A valine that offers its backbone for pairing with another strand marks this site on a phosphoesterase from Chloroflexota. Our binder is a 64-residue miniprotein. Nothing here has been assayed: the structures and all effects on binding are a model's predictions.

Target: MLIGLISDTHIRIPGHRVSLSTLTAEELPVEVKKAFKGVDLILHAGDIYTLPVLDDLETVAPVISAEGDDDPFESVNDPRVKPEHTIVIEGITIWLSHYGLWPENSTKKLPDVVVYGHSHRSAMETVDGTLRINPGSPTFPLYNHQIGTVGFLDIKDGKVEARIVQLEGMLNDRTTSGIPGITS

Starting binder: MLTHPAVYMEDGDVWVIGRDEDTGEAPFYVIIPASEPFNPNPSQEELEALRRRYEEEMRRRRAQ

A model of the two together, with the target as the first chain:
Amino acid sequence: MLIGLISDTHIRIPGHRVSLSTLTAEELPVEVKKAFKGVDLILHAGDIYTLPVLDDLETVAPVISAEGDDDPFESVNDPRVKPEHTIVIEGITIWLSHYGLWPENSTKKLPDVVVYGHSHRSAMETVDGTLRINPGSPTFPLYNHQIGTVGFLDIKDGKVEARIVQLEGMLNDRTTSGIPGITS
Amino acid sequence: MLTHPAVYMEDGDVWVIGRDEDTGEAPFYVIIPASEPFNPNPSQEELEALRRRYEEEMRRRRAQ
């Protein structure tokens, strides 16, 4: 099973303020869906901002999402969205949450994988036999207008392989396209 | 028709993900509630029934 990992898409919602130090995408970049072509499942680690993003991702594959800090109240009624998910595929246990926090009072075994977000920075490390992966954000911009990152999990024969992918392309920069006399 | 390993959720729900080998650009999926029986090794006939259940749900969404 090939799984697409995405987090912190931060798709603009009506009335949301746009910071001058931060670019906010108004729609999911096509590069995300191109990269996820052929995946069987998508895990979103939260900070979706608008539920239609999940519908857009669902044109590629089924979507399961954690709830982030600023996600809409309507997410409580969406069966795809919970504060946390524990998911088992082929004997591989995955914890999906925005912060990647460990339940302190859990009697459960440690998971094989933790998928998280929040920091907007891609990361991948193994700690005590648990793979921890943050796919970063494809759309919460780095300061040079480049599209960010997504991740992948490949679960085969009870084994997990993971990678983080830098997407190709640029976020739209309206400040250069609006200057009179630039176009011929 | 291909199926993927079932996706087991902590609440007891199971996501069954399937793909049509001939046309499957996107997989279909059905959420089997914890209250329903689940067969982890569905026959092709059972997979066809799950695909029809998915198609009815998508048709219902379009009719809104």

That valine, target Val88, pairs with binder Tyr8. Nearby, target Leu41, Pro62, Ile64, Ile87 and Ile89 form a nonpolar surface bordered by charges. Each design is compared with the best so far, the reference, initially the starting binder.

What happens if we change binder tyrosine 29 to arginine?

Prediction: The substitution is neutral. On the third strand, tyrosine hydrogen-bonds to target Glu58; arginine makes a salt bridge instead, still touches Pro62 and reaches the Val63 backbone. However, the binder shifts and loses its pairing with Val88, perhaps cancelling any gain. The reference stays.

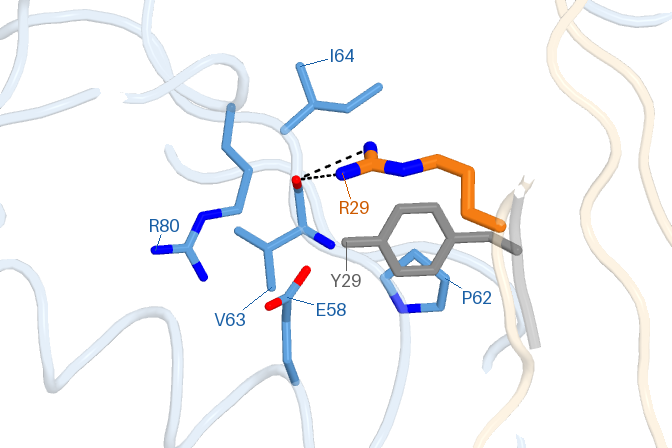
Tyrosine 29 (gray, old) to arginine (orange, new), with target Glu58, Pro62 and Val63 among the residues in blue. In every panel, a dashed line is a polar contact in that particular model; the text counts only contacts that most of the models share.

What about tyrosine 8 to phenylalanine, on the first strand?

Prediction: This too is neutral, and is not kept. Without the hydroxyl, packing against target Val88 goes but the backbone hydrogen bond survives, suggesting that the hydroxyl is dispensable.

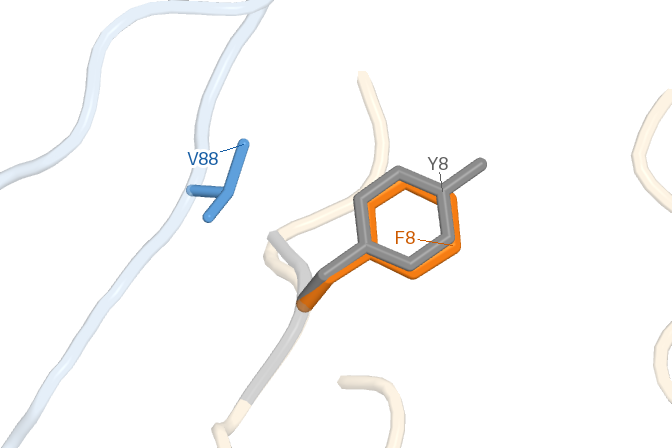
Tyrosine 8 to phenylalanine, beside target Val88.

Suppose we combine histidine 4 to alanine with tyrosine 8 to phenylalanine?

Prediction: Stability is about unchanged, and the reference stands. Neither residue at binder position 4 holds a lasting contact. Phe8 leaves target Val88 for the nonpolar surface around Leu41, Ile64 and Ile87, while binder Glu10 loses its salt bridge to target Lys108. Gains and losses may balance.

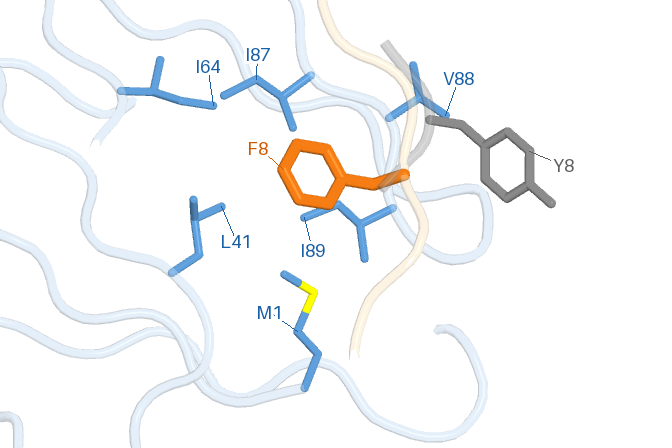
Tyrosine 8 to phenylalanine, the old binder overlaid on the new pose, near target Leu41, Ile64, Ile87 and Val88.

And tyrosine 8 to asparagine?

Prediction: The substitution destabilizes the complex and is dropped. The binder can no longer be placed reliably. Asparagine is small, polar and a poorer strand former than either aromatic residue, so it may undermine the pairing with target Val88.

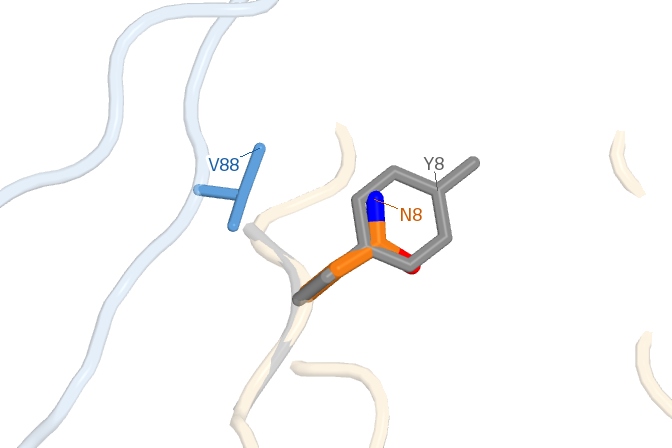
Tyrosine 8 to asparagine, beside target Val88.

What follows from proline 27 to valine with tyrosine 29 to leucine?

Prediction: The pair is deleterious and is set aside. In the reference, the binder's loop residue Pro27 rests on target Asp40, Ala61 and Pro62, and Tyr29 hydrogen-bonds to Glu58. Removing both rings may spoil that fit, but the new pose is uncertain and neither substitution is isolated.

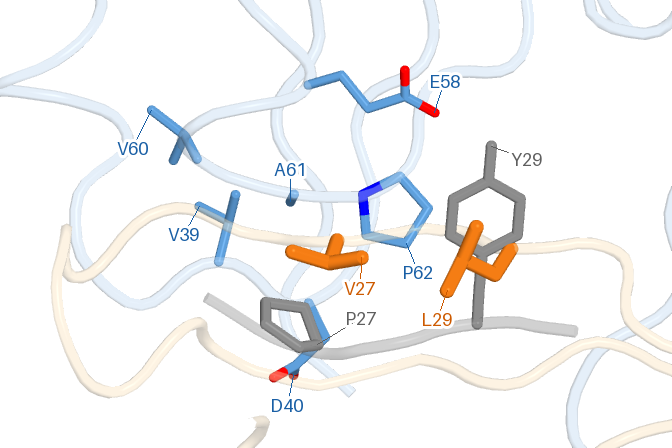
Proline 27 to valine and tyrosine 29 to leucine, overlaid on the earlier pose, with target Asp40, Glu58 and Pro62.

How about aspartate 11 to leucine with alanine 26 to threonine?

Prediction: These loop substitutions destabilize the complex, so we keep neither. Leucine cannot reproduce Asp11's salt bridge to target Lys82, and branched threonine may fit poorly where alanine meets target Val60. Without a dependable pose, both explanations are conjecture.

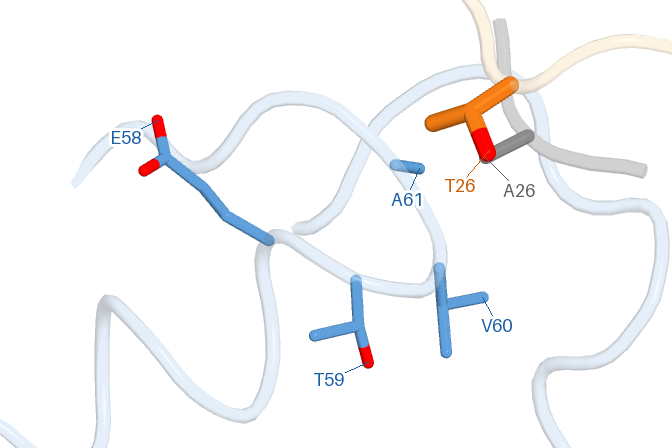
Alanine 26 to threonine, near target Thr59 and Val60.

What do you expect from alanine 6 to proline with alanine 26 to proline?

Prediction: The design strongly stabilizes the complex and becomes the reference. Binder Pro26 touches target Thr59 as well as Val60, while position 6 still only grazes Val88 and Ile89. Proline restricts the backbone, so it may also hold the binder in a suitable shape. Either substitution, or both, could be responsible.

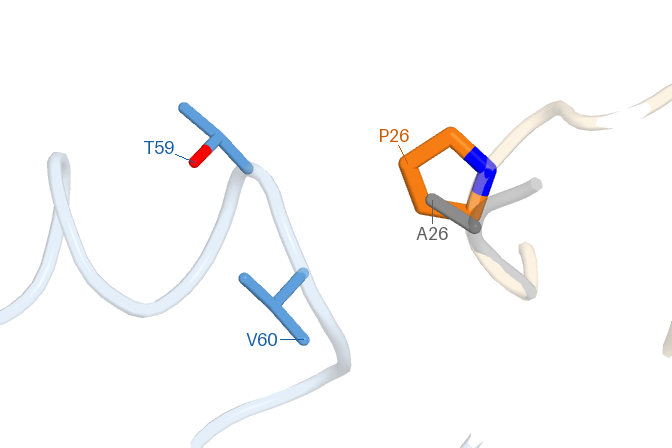
Alanine 26 to proline, with target Thr59 and Val60.

What if we change isoleucine 17 to arginine?

Prediction: The effect is strongly deleterious, and isoleucine stays. From the second strand, it covers target Leu41 and Pro62; with arginine, no trustworthy pose emerges. A long, charged side chain probably suits this nonpolar patch badly.

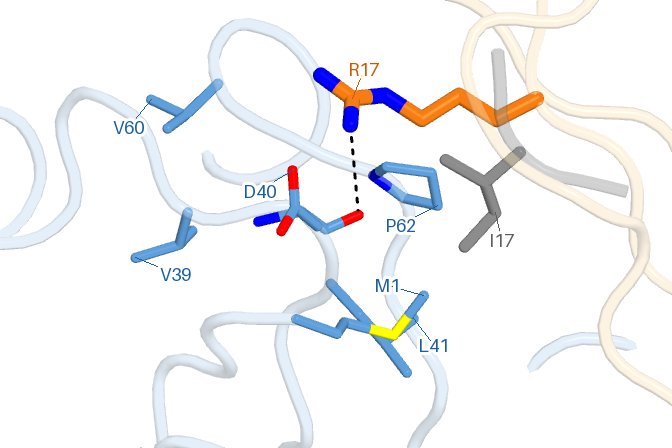
Isoleucine 17 to arginine, near target Asp40, Leu41 and Pro62.

And isoleucine 17 to valine with proline 26 to arginine?

Prediction: Together they greatly destabilize the complex and are discarded. The shorter valine keeps target Pro62 but loses Leu41, and Arg26 gives up Thr59 and Val60. Binder Arg61 also loses its salt bridge to target Glu58. Reduced packing at either substituted position could explain the result.

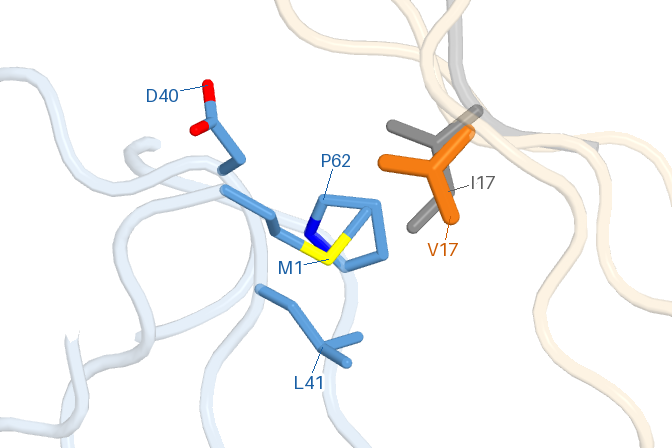
Isoleucine 17 to valine, with target Leu41 and Pro62.

How does valine 7 to glutamate fare alongside tyrosine 29 to alanine?

Prediction: This design is highly deleterious and is not retained. Glutamate puts a charge where binder Val7 meets target Ile87 and Ile89, and alanine removes the ring lying against Glu58 and Pro62. Both are plausible costs, though the new arrangement is unresolved.

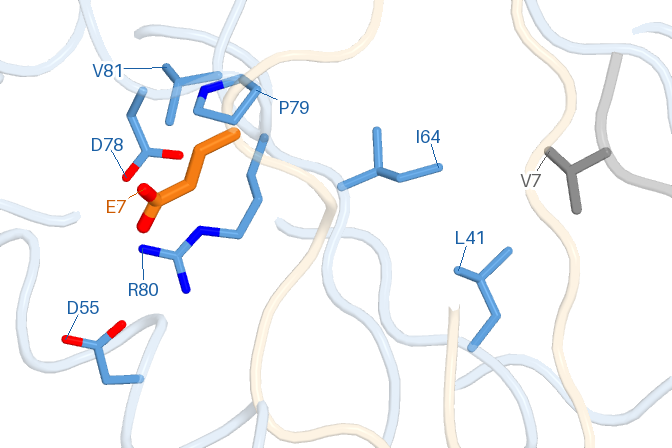
Valine 7 to glutamate, overlaid on the earlier pose, with target Leu41, Ile64 and Arg80.

What about isoleucine 17 to valine with arginine 19 to proline?

Prediction: The complex is sharply destabilized, leaving the reference in place. Binder Arg19 normally bonds to the backbone of target Val39 and pairs with Asp40. Proline can do neither and may distort the second strand, while valine trims a nonpolar contact. No reliable pose tells us more.

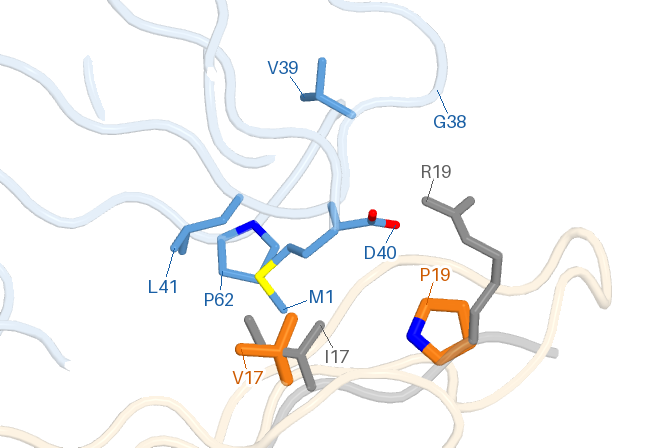
Isoleucine 17 to valine and arginine 19 to proline, near target Val39, Asp40 and Leu41.

Suppose we change proline 6 to alanine and methionine 58 to arginine?

Prediction: The combination is deleterious and is dropped. Binder position 6 still only brushes the target, and position 58, in the binder's helix, has no persistent contact either way. Binder His4 lets go of target Met1 and Asp40, but the contacts offer no clear explanation.

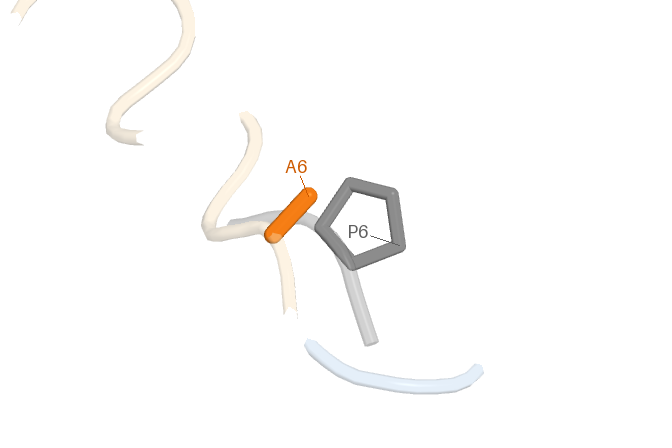
Proline 6 to alanine, with no target residue near enough to draw.

What does binder methionine 1 to glycine do?

Prediction: It is neutral and is not carried forward. Neither terminal residue engages the target steadily. Some contacts rearrange elsewhere, including loss of the salt bridge from binder Arg61 to target Glu58, which suggests that this bridge is not essential.

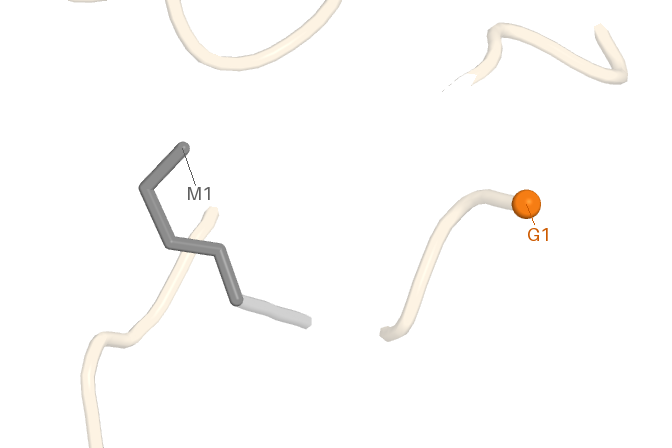
Methionine 1 to glycine, the old binder overlaid on the new pose, with no target residue close enough to show.

And glutamate 10 to serine with arginine 61 to glutamate?

Prediction: The pair destabilizes the complex, and the reference holds. Ser10 keeps the backbone hydrogen bond to target Thr86 but loses the other Thr86 contacts and the Lys108 salt bridge. Glu61, on the binder's helix, cannot pair with target Glu58. Lost charge pairing may contribute at either position.

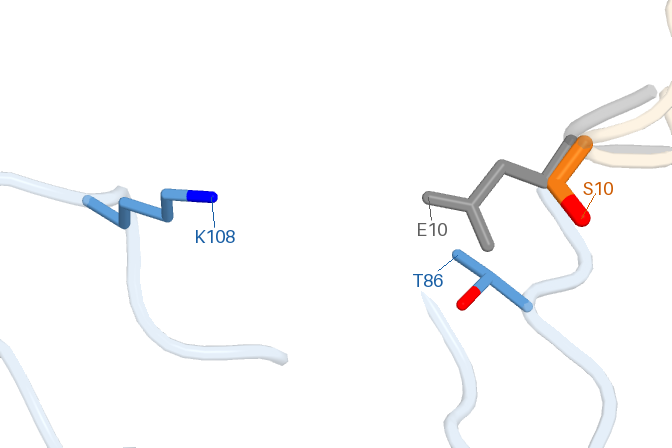
Glutamate 10 to serine, with target Thr86 and Lys108.

What comes of tyrosine 29 to leucine with arginine 61 to tyrosine?

Prediction: The outcome is deleterious, so neither is adopted. Leu29 still touches target Pro62, but neither new residue engages Glu58. Abandoning that glutamate from both positions may cost more than losing the salt bridge alone.

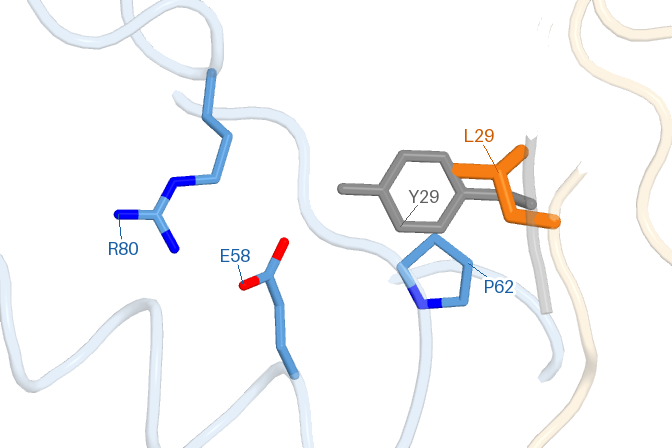
Tyrosine 29 to leucine, near target Glu58, Pro62 and Arg80.

How about tyrosine 8 to methionine?

Prediction: The substitution is neutral, and tyrosine remains. Methionine preserves both the backbone hydrogen bond and the packing with target Val88. Taken with phenylalanine and asparagine, this suggests that a sizeable, largely nonpolar residue suffices, aromatic or not.

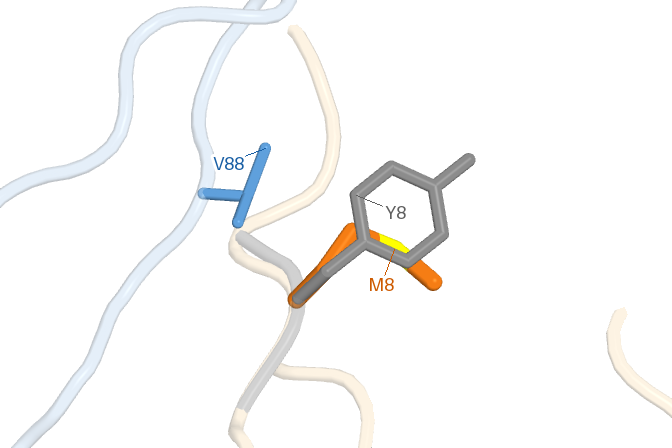
Tyrosine 8 to methionine, beside target Val88.

What happens with proline 5 to threonine?

Prediction: It is beneficial and gives us a new reference. Binder position 5 trades contact with target Glu90 for Met1, while binder His4 releases target Met1 and Asp40. Threonine favors strands and restores a backbone NH, so it may suit the first strand better; the contacts alone do not settle the reason.

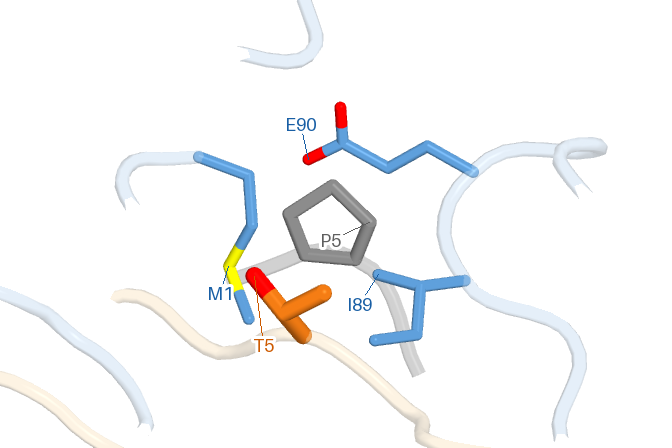
Proline 5 to threonine, with target Met1, Ile89 and Glu90.

This is the best design overall, carrying proline 5 to threonine, alanine 6 to proline and alanine 26 to proline. Its interface is confidently modelled, and its complex is predicted to be far more stable than the starting one.

Final binder: MLTHTPVYMEDGDVWVIGRDEDTGEPPFYVIIPASEPFNPNPSQEELEALRRRYEEEMRRRRAQ

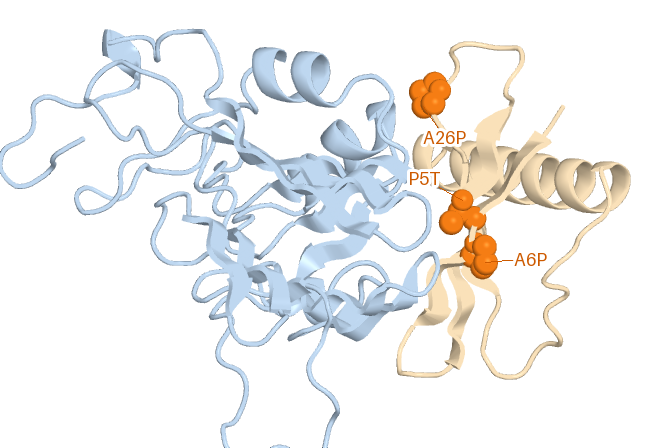
The final complex, target pale blue and binder pale orange, with the substituted side chains as orange spheres.

So what does this target want? The predictions favor a nonpolar center: binder Val7 against target Ile87 and Ile89, and Ile17 against Leu41 and Pro62. Binder Met9 and Trp15 cover target Ile64, though neither is varied here. They also favor backbone pairing with target Val88 and Thr86, with a large, mostly nonpolar residue at binder position 8 and threonine at 5. Prolines at 6 and 26 are supported as a pair.

Around the rim, the favored design matches binder Glu10 and Asp11 to target Lys108 and Lys82, Arg19 to target Asp40, and Tyr29 and Arg61 to target Glu58, with Pro27 against target Pro62. Evidence for these comes mostly from combined substitutions. The predictions argue against asparagine at 8 and arginine at 17 and, less directly, against charge at 7 or 26, a shorter side chain at 17, proline at 19, and leaving target Glu58 without a partner.